# Shaping a minibinder against a bacterial acetyltransferase

The target, an acetyltransferase from Betaproteobacteria or possibly one domain of it: MTHPIAIAQAVRSACVAAALEGYERAQISGLCQEGAWEVAVDAIRMVDLKTVLQAMTENRPARCVHPVPQAPDPDSSTAAVPPPLNRDGF

The starting design, a helical minibinder of 93 residues: SEIIKLIIVVIIFIIIFIVDMMLNGADKKGLEEFAKALDNPEFLEKVQSKEGIEAAIKKIEDILNDPEKRKKLSKHLRDLLEEEKEILKEILN

Modelled complex:
């Protein structure tokens, strides 16, 4: 039995993973910071929402085309930013 | 349809957080910290609550109405945020 919360958690995890992988790939390819963020946002938008919804609605196996990212590098560039759940409720 | 609405709100929240990190000069490490911070039940409560959705709409408005933040966004991202704001308003209604 699939609960809505479990599906939301799966979607959240897929989106975060896609953003991170997209950002890292763009950075390695030499895009500027702004370009890397654009790739990260686009990667989130390319997460296959239809596949998740179709698996729930039509009882069919979902196709997993995009979510096979590379292992993340342990080394990273300079960190410069506060956590997203900082002082505001956002 | 409730599940679909929930999924849409989750995606929108994540995109808003990503854009906010971009505006604050974040890099890969900041994104990694965000990924860890998002793994909590409070996020899931916010995406389901009226207050959380209203806060997301306000966040988008604050970004788009602030000339300093708005100019840092591409037209693509500005258009995306406008669309997301309208979707959230529709879900809230």
């Amino acid at each position: 039995m699939t609960h809505p919360i479990a599906i939301a958690q799966a979607v959240r995890s897929a989106c975060v993973a896609a953003a991170l992988e997209g950002y890292e790939r763009a950075q390695i390819s030499g895009l500027c910071q702004e370009g890397a963020w654009e790739v990260a946002v686009d990667a989130i938008r390319m997460v296959d929402l239809k596949t998740v919804l179709q698996a729930m609605t039509e009882n069919r196996p979902a196709r997993c085309v995009h979510p096979v990212p590379q292992a993340p590098d342990p080394d990273s560039s300079t960190a410069a930013v506060p956590p997203p759940l900082n002082r505001d409720g956002f | 349809s409730e599940i679909i609405k929930l999924i849409i709100v989750v995606i929108i929240f994540i995109i808003i957080f990503i854009v906010d990190m971009m505006l604050n000069g974040a890099d890969k490490k900041g994104l990694e910290e965000f990924a860890k911070a998002l793994d909590n039940p409070e996020f899931l409560e916010k995406v389901q609550s009226k207050e959380g959705i209203e806060a997301a709409i306000k966040k988008i408005e604050d970004i788009l109405n602030d000339p300093e933040k708005r100019k840092k966004l591409s037209k693509h991202l500005r258009d995306l945020l406008e669309e997301e704001k309208e979707i959230l308003k529709e879900i809230l209604n």

The site lies mainly along the target's helices. The binder's first helix covers a nonpolar strip running from target Ile7 and Val11 to target Ile44, Val41 and Trp37. Its second helix meets target Leu20 and Tyr23, the following loop sits at target Arg12, and its sixth helix faces a charged edge formed by target Glu38, Asp42 and Arg45.

All structures and binding effects here are computed, and only experiments could confirm them. Each trial is compared with the parent, meaning the best design so far. Substitutions are always in the binder, and residues belong to the binder unless marked as the target's.

## The nonpolar strip and its borders

What happens when L31I and S74D are made together? Leu31 rests against target Leu20, Tyr23 and Trp37, while Ser74, in a loop, hydrogen-bonds to target Glu38. The pair is predicted to be strongly deleterious. No reliable binding arrangement emerges, so there are no new contacts to read. Aspartate might repel target Glu38 and isoleucine might fit poorly, but this trial cannot separate the two.

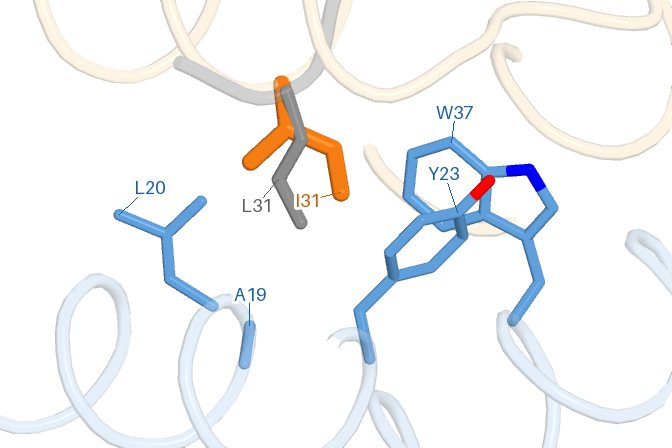
L31I beside target Ala19, Leu20, Tyr23 and Trp37, with the old side chain in gray, the new one in orange and target residues in blue. Here and below, any dashes link polar atoms that lie close in one sampled model; the text follows the consensus of the predictions, so the two can differ.

How does the design respond to I18L with E32I? Ile18, in the first helix, contacts target Trp37, Val41 and Ile44, and Glu32, in the second, grazes target Leu20. The result is a better predicted binder and becomes the parent. Leu18 keeps the old partners and adds target Ala40, while Ile32 remains peripheral. Elsewhere, Leu31 reaches target Ala19 and the Gly25 backbone bonds to target Gln33, though His76 loses its hydrogen bond to target Arg45. Leucine may fill the strip more snugly, but neither substitution is tested alone.

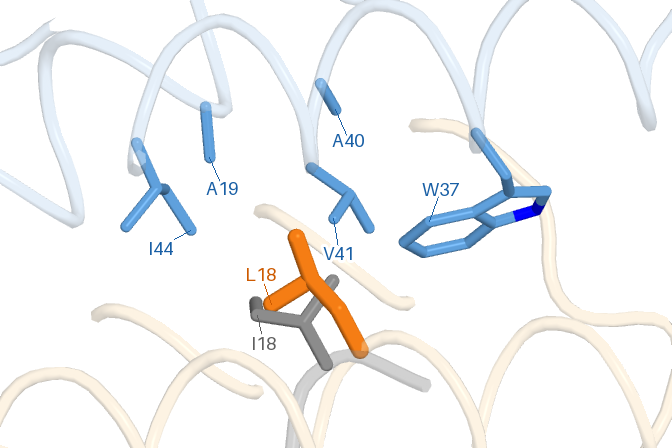
I18L among target Ala19, Trp37, Ala40, Val41 and Ile44.

What about I7V with F43M? Ile7, in the first helix, touches target Ile7, Val11 and Leu49, and Phe43, in the third, lies against target Arg12. This variant is inferior by the score. Val7 no longer reaches target Ile7, Met43 only brushes target Arg12, and Asp39 loses its salt bridge to that arginine. Thinner packing at either position could be responsible.

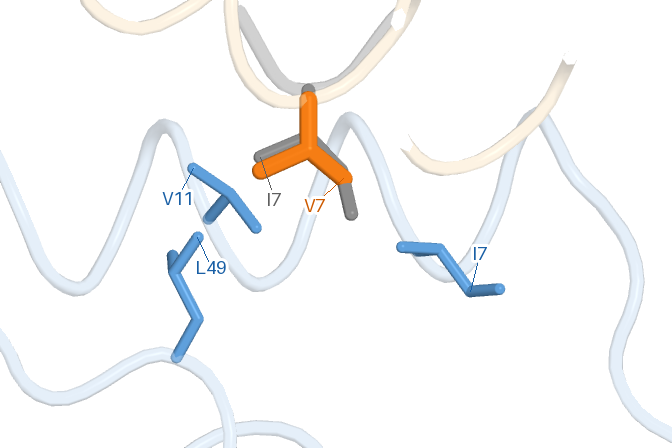
I7V with target Ile7, Val11 and Leu49.

What do I11Y and A56G do? Ile11 sits on the strip at target Val11 and Leu49, while Ala56, in the fourth helix, touches target Phe90. The combination is predicted to be neutral, so the parent stays. The binder shifts, with Tyr11 contacting target Val11, Cys15 and Val47 and hydrogen-bonding to the backbone of the last. Gly56 has no lasting contact. A gain at one position may offset a loss at the other.

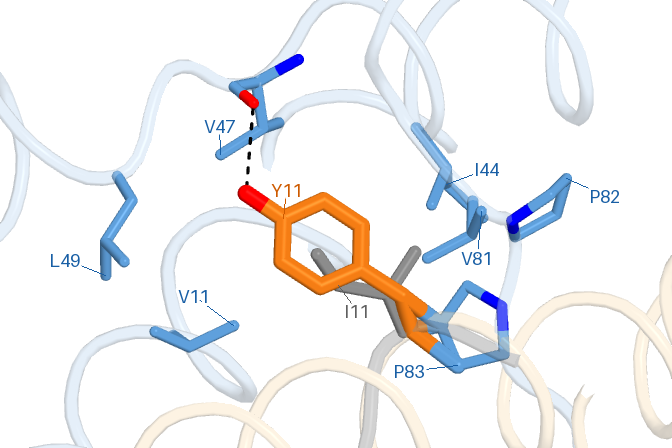
I11Y with target Val11, Ile44, Val47 and Leu49 and the target's loop around Pro82.

## The loop at target Arg12

What follows from pairing D39E with F43L? Asp39 forms a salt bridge with target Arg12, and Phe43 leans on the same side chain. The pair gives a poorer predicted binder. Leu43 maintains contact, but Glu39 hardly meets the arginine. Glutamate keeps the charge while adding a methylene group, which may carry the carboxylate out of position. Losing the aromatic ring could also contribute.

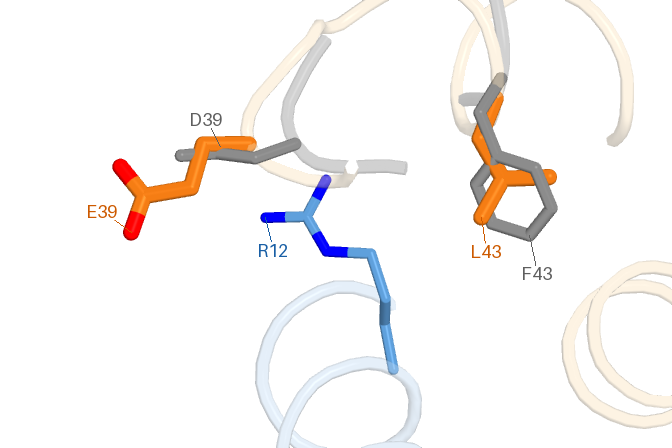
D39E and F43L around target Arg12.

And D39M alone? This puts an uncharged, flexible side chain in place of the aspartate paired with target Arg12. It is predicted to be deleterious. Met39 lies along the arginine, as does Leu44, but the salt bridge is gone and Leu31 loses target Ala19. Together with the glutamate variant, this suggests that the position needs both a negative charge and a suitable reach.

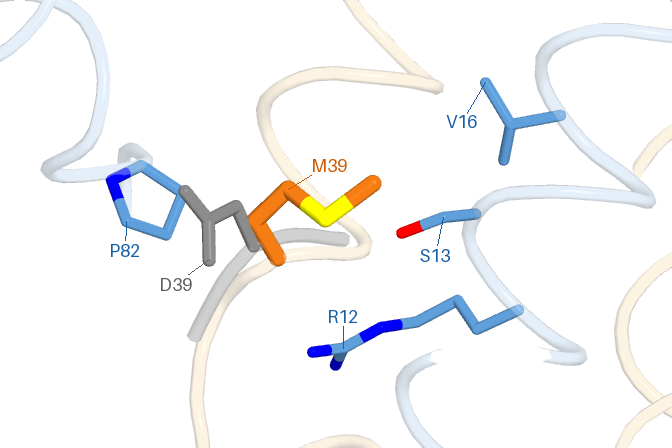
D39M near target Arg12, Ser13, Val16 and Pro82.

## Along the first and second helices

How do D27S and A37M affect the design? Asp27, in the loop before the second helix, skims target Tyr23, Gln33 and Trp37, and Ala37, within that helix, touches target Pro82. The variant is far inferior by the score. Ser27 keeps the same faint contacts, Met37 finds no stable partner, and Leu18 and Leu31 lose target Ala40 and Ala19, respectively. Methionine may be too bulky here, or aspartate may help stabilize the start of the helix.

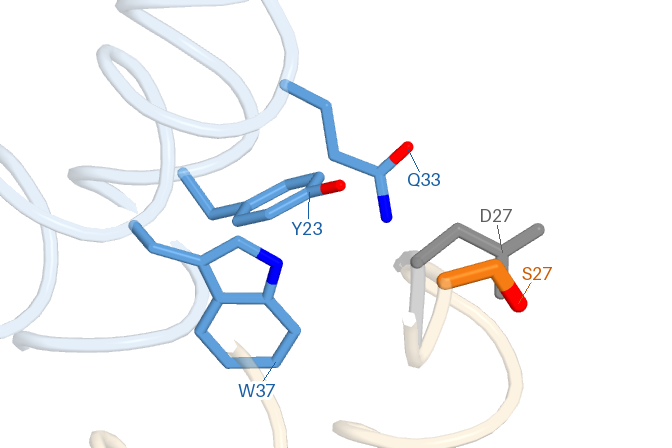
D27S beside target Tyr23, Gln33 and Trp37.

What is the effect of E33W? Glu33, in the second helix, contacts Val81 in the target's C-terminal loop. The substitution yields a poorer predicted binder. Trp33 touches target Pro83 instead, and Leu31 slips away from target Ala19. The large ring seems to trade one loop contact for another while disturbing the fit of its own helix.

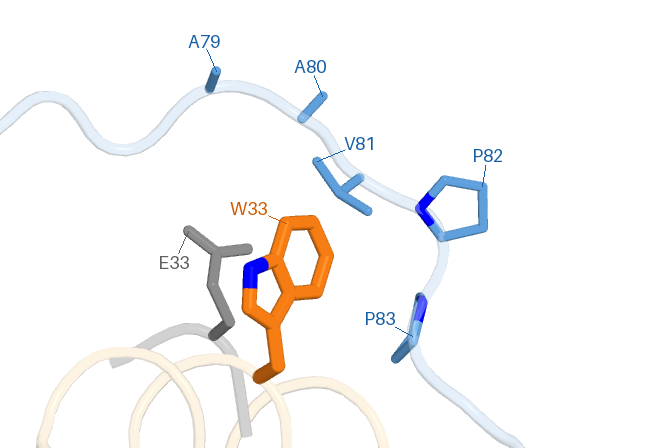
E33W beside the target's loop from Ala79 to Pro83.

How does I3R fare? Ile3, near the start of the first helix, meets target Ile7 at the end of the strip. The change is predicted to be deleterious. Arg3 still touches that residue, so the contacts alone do not explain the result. One possibility is that a charged group is costly beside this nonpolar patch.

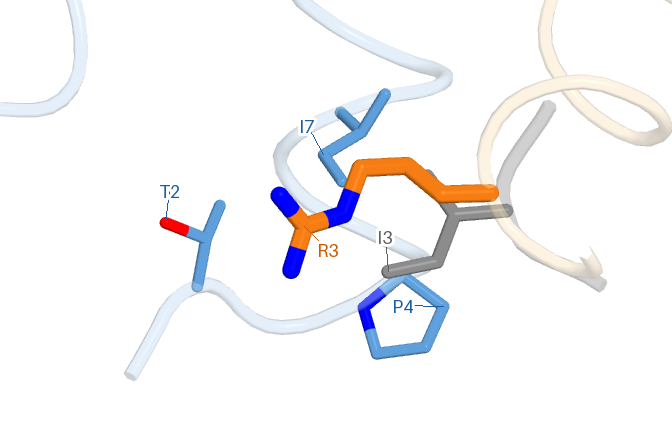
I3R with target Thr2, Pro4 and Ile7.

What does F34M change? Phe34 lies in the second helix and has no consistent target contact in the parent. The variant is inferior by the score. Met34 grazes target Val16 and Leu18 gains target Ala19, but Gly25 loses its hydrogen bond to target Gln33 and Leu38 its packing against target Arg12. The ring may support the shape that positions these other residues.

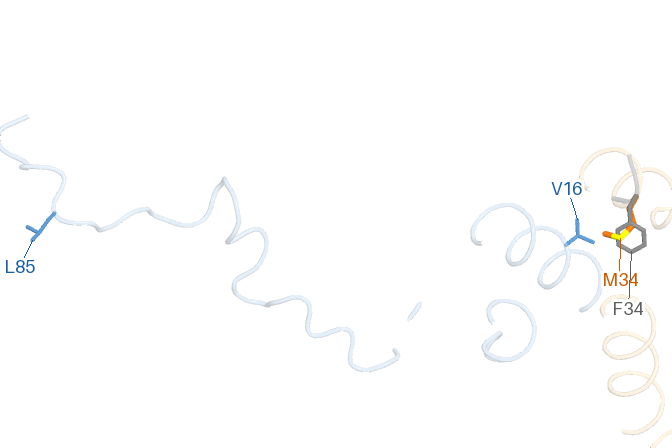
F34M with target Val16 and Leu85.

What happens with the serine pair I14S and E33S? Ile14, midway along the first helix, contacts target Arg12 and Cys15, and Glu33 touches target Val81. This is a much poorer predicted binder. The binder moves on the target, leaving Ser14 against target Cys15 and Ile44 and Ser33 without a steady partner. Ile16 and Phe17 lose target Phe90, and Met21 loses target Trp37. Removing a central hydrophobic side chain plausibly unseats the helix, although E33S may share the blame.

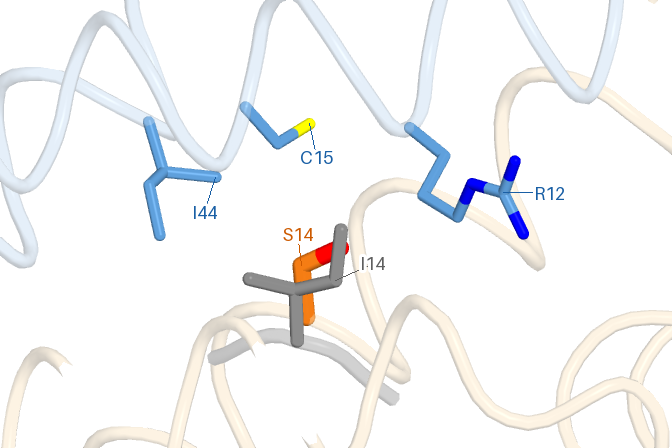
I14S with target Arg12, Cys15 and Ile44.

What does L31I do on its own? In the current parent, Leu31 nestles among target Ala19, Leu20, Tyr23 and Trp37. The substitution is predicted to be strongly deleterious. Ile31 keeps all but target Ala19, Leu18 exchanges target Ala40 for target Ala19, and Ile16 and Phe17 lose target Phe90. Isoleucine branches closer to the backbone than leucine, and that difference appears to spread through the interface. It could also account for the first trial, leaving the effect of S74D unknown.

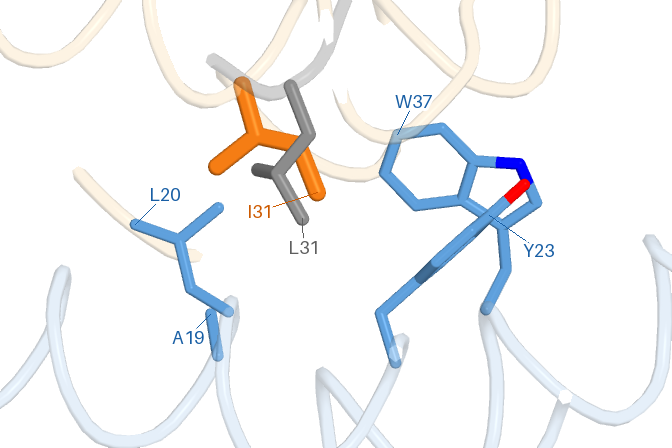
L31I among target Ala19, Leu20, Tyr23 and Trp37.

How about E33Y with A55W? Both positions face the target's C-terminal loop, where Glu33 contacts target Val81 and Ala55, in the fourth helix, lightly touches target Phe90. The pair is inferior by the score. Tyr33 retains target Val81, Trp55 only brushes target Arg87, and Ile16 and Lys59 lose target Phe90. The added bulk may displace the loop, though either ring could be the cause.

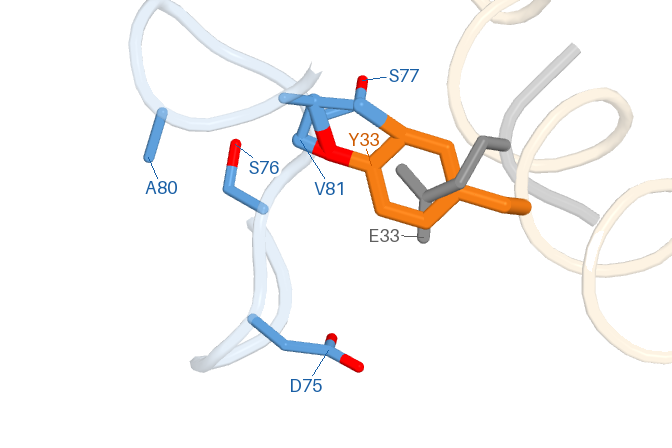
E33Y near target Asp75, Ser76, Ser77, Ala80 and Val81.

## The sixth helix and target Arg45

What comes of L80I? Leu80, in the sixth helix, lies against target Arg45. The substitution is predicted to be beneficial and is carried into a new parent. Ile80 keeps the contact, while Ile15 now touches the same arginine and Glu83 forms a salt bridge with it. The altered branching probably lets the surrounding side chains settle more closely around the arginine.

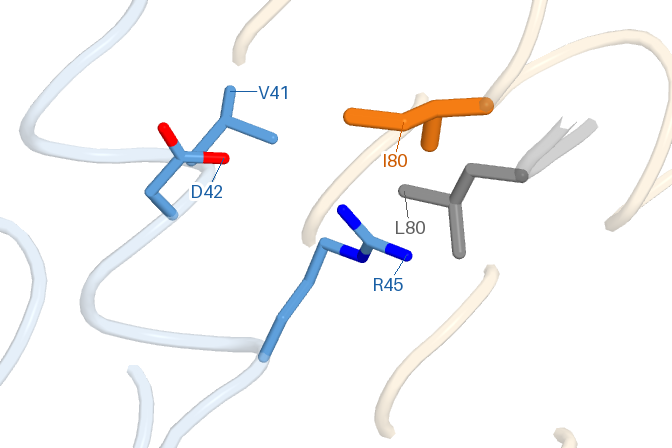
L80I with target Val41, Asp42 and Arg45.

What if the same position is shortened with I80A? Ile80 offers target Arg45 a branched nonpolar surface, which alanine reduces to a methyl group. The result is a much poorer predicted binder. Ala80 still touches the arginine and His76 regains its hydrogen bond there, but the Glu83 salt bridge disappears. Across leucine, isoleucine and alanine, both volume and shape seem to matter.

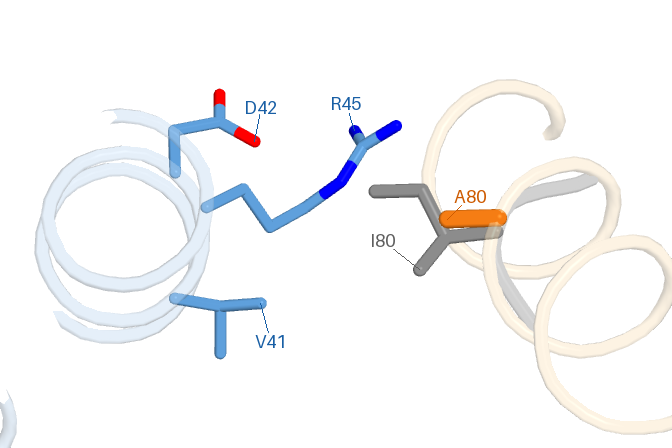
I80A with target Val41, Asp42 and Arg45.

## Around target Val11 and Arg12

How does the parent take L38I? Leu38, at the end of the second helix, rests on target Arg12 and hydrogen-bonds to it through the backbone. The variant is superior by the score and becomes the parent. Ile38 preserves both interactions and adds target Leu85, while Leu44 gains contact with the arginine. Isoleucine may help by bridging the target's helix and its C-terminal loop.

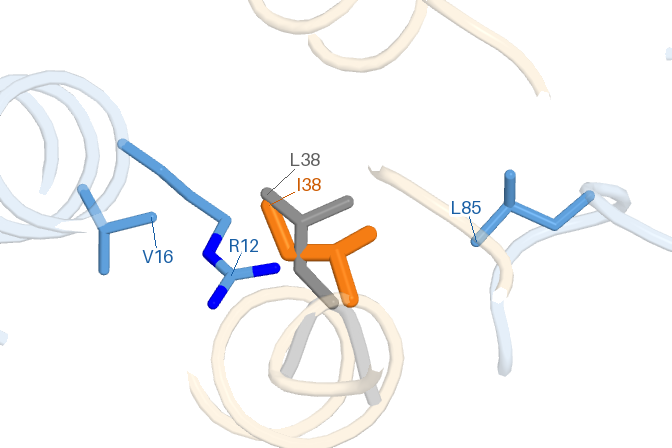
L38I with target Arg12, Val16 and Leu85.

What does the reverse exchange do in I11L? In this parent, Ile11 contacts target Val11 from the first helix. The change is predicted to be deleterious, and the parent is kept. Leu11 meets target Cys15 instead. Val10 picks up target Val11 and Leu44 target Ala8, while Ile3 loses target Pro4. Direct contact between position 11 and target Val11 may matter, since tyrosine preserves it in the earlier neutral pair.

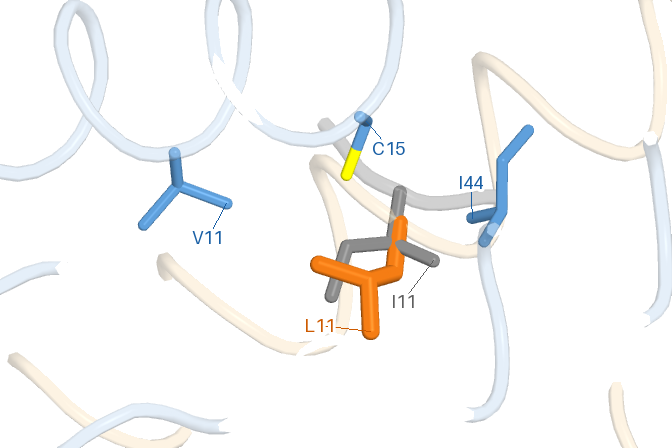
I11L with target Val11, Cys15 and Ile44.

## The interface as a whole

The best design overall carries I18L, E32I, L38I and L80I, and it is a far better predicted binder than the start, with a confidently modelled interface.

Its sequence: SEIIKLIIVVIIFIIIFLVDMMLNGADKKGLIEFAKAIDNPEFLEKVQSKEGIEAAIKKIEDILNDPEKRKKLSKHLRDILEEEKEILKEILN

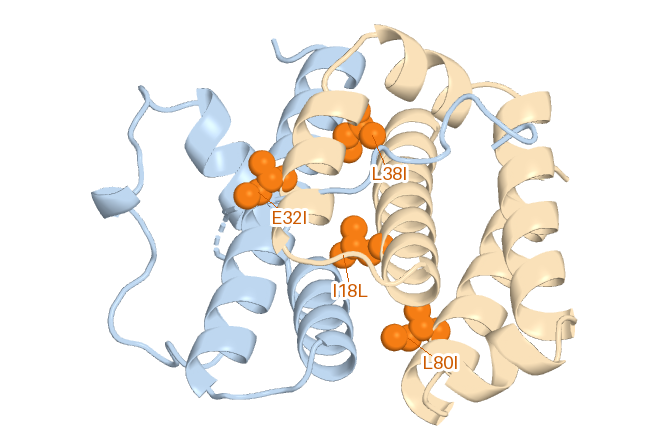
The final complex, with the target in pale blue, the binder in pale orange and the side chains that differ from the start as orange spheres.

The predictions favor a continuous hydrophobic face on the first helix, with isoleucines at positions 3, 7, 11 and 14 and a leucine at 18 against target Trp37, Ala40, Val41 and Ile44. Leu18 arrives together with Ile32, so their benefit cannot be divided. Branching is best chosen site by site: leucine is preferred at 31, beside target Tyr23 and Trp37, but isoleucine at 38 and 80, against target Arg12 and Arg45.

At target Arg12, the favored arrangement combines a salt bridge from the short Asp39, backbone hydrogen bonds from Ile38 and Asn40, and nonpolar cover that includes Phe43. At target Arg45, a substantial aliphatic side chain looks more dependable than the Glu83 salt bridge, which is absent from the final model.

Beside the target's C-terminal loop, the predictions favor keeping Glu33, the ring of Phe34 and the alanines at 37 and 55. They argue against tryptophan at 33, arginine at 3, methionine at 39 and alanine at 80. With less certainty, because the evidence comes from paired substitutions, they also discourage a small polar residue at 14 and extra bulk at 37 or 55.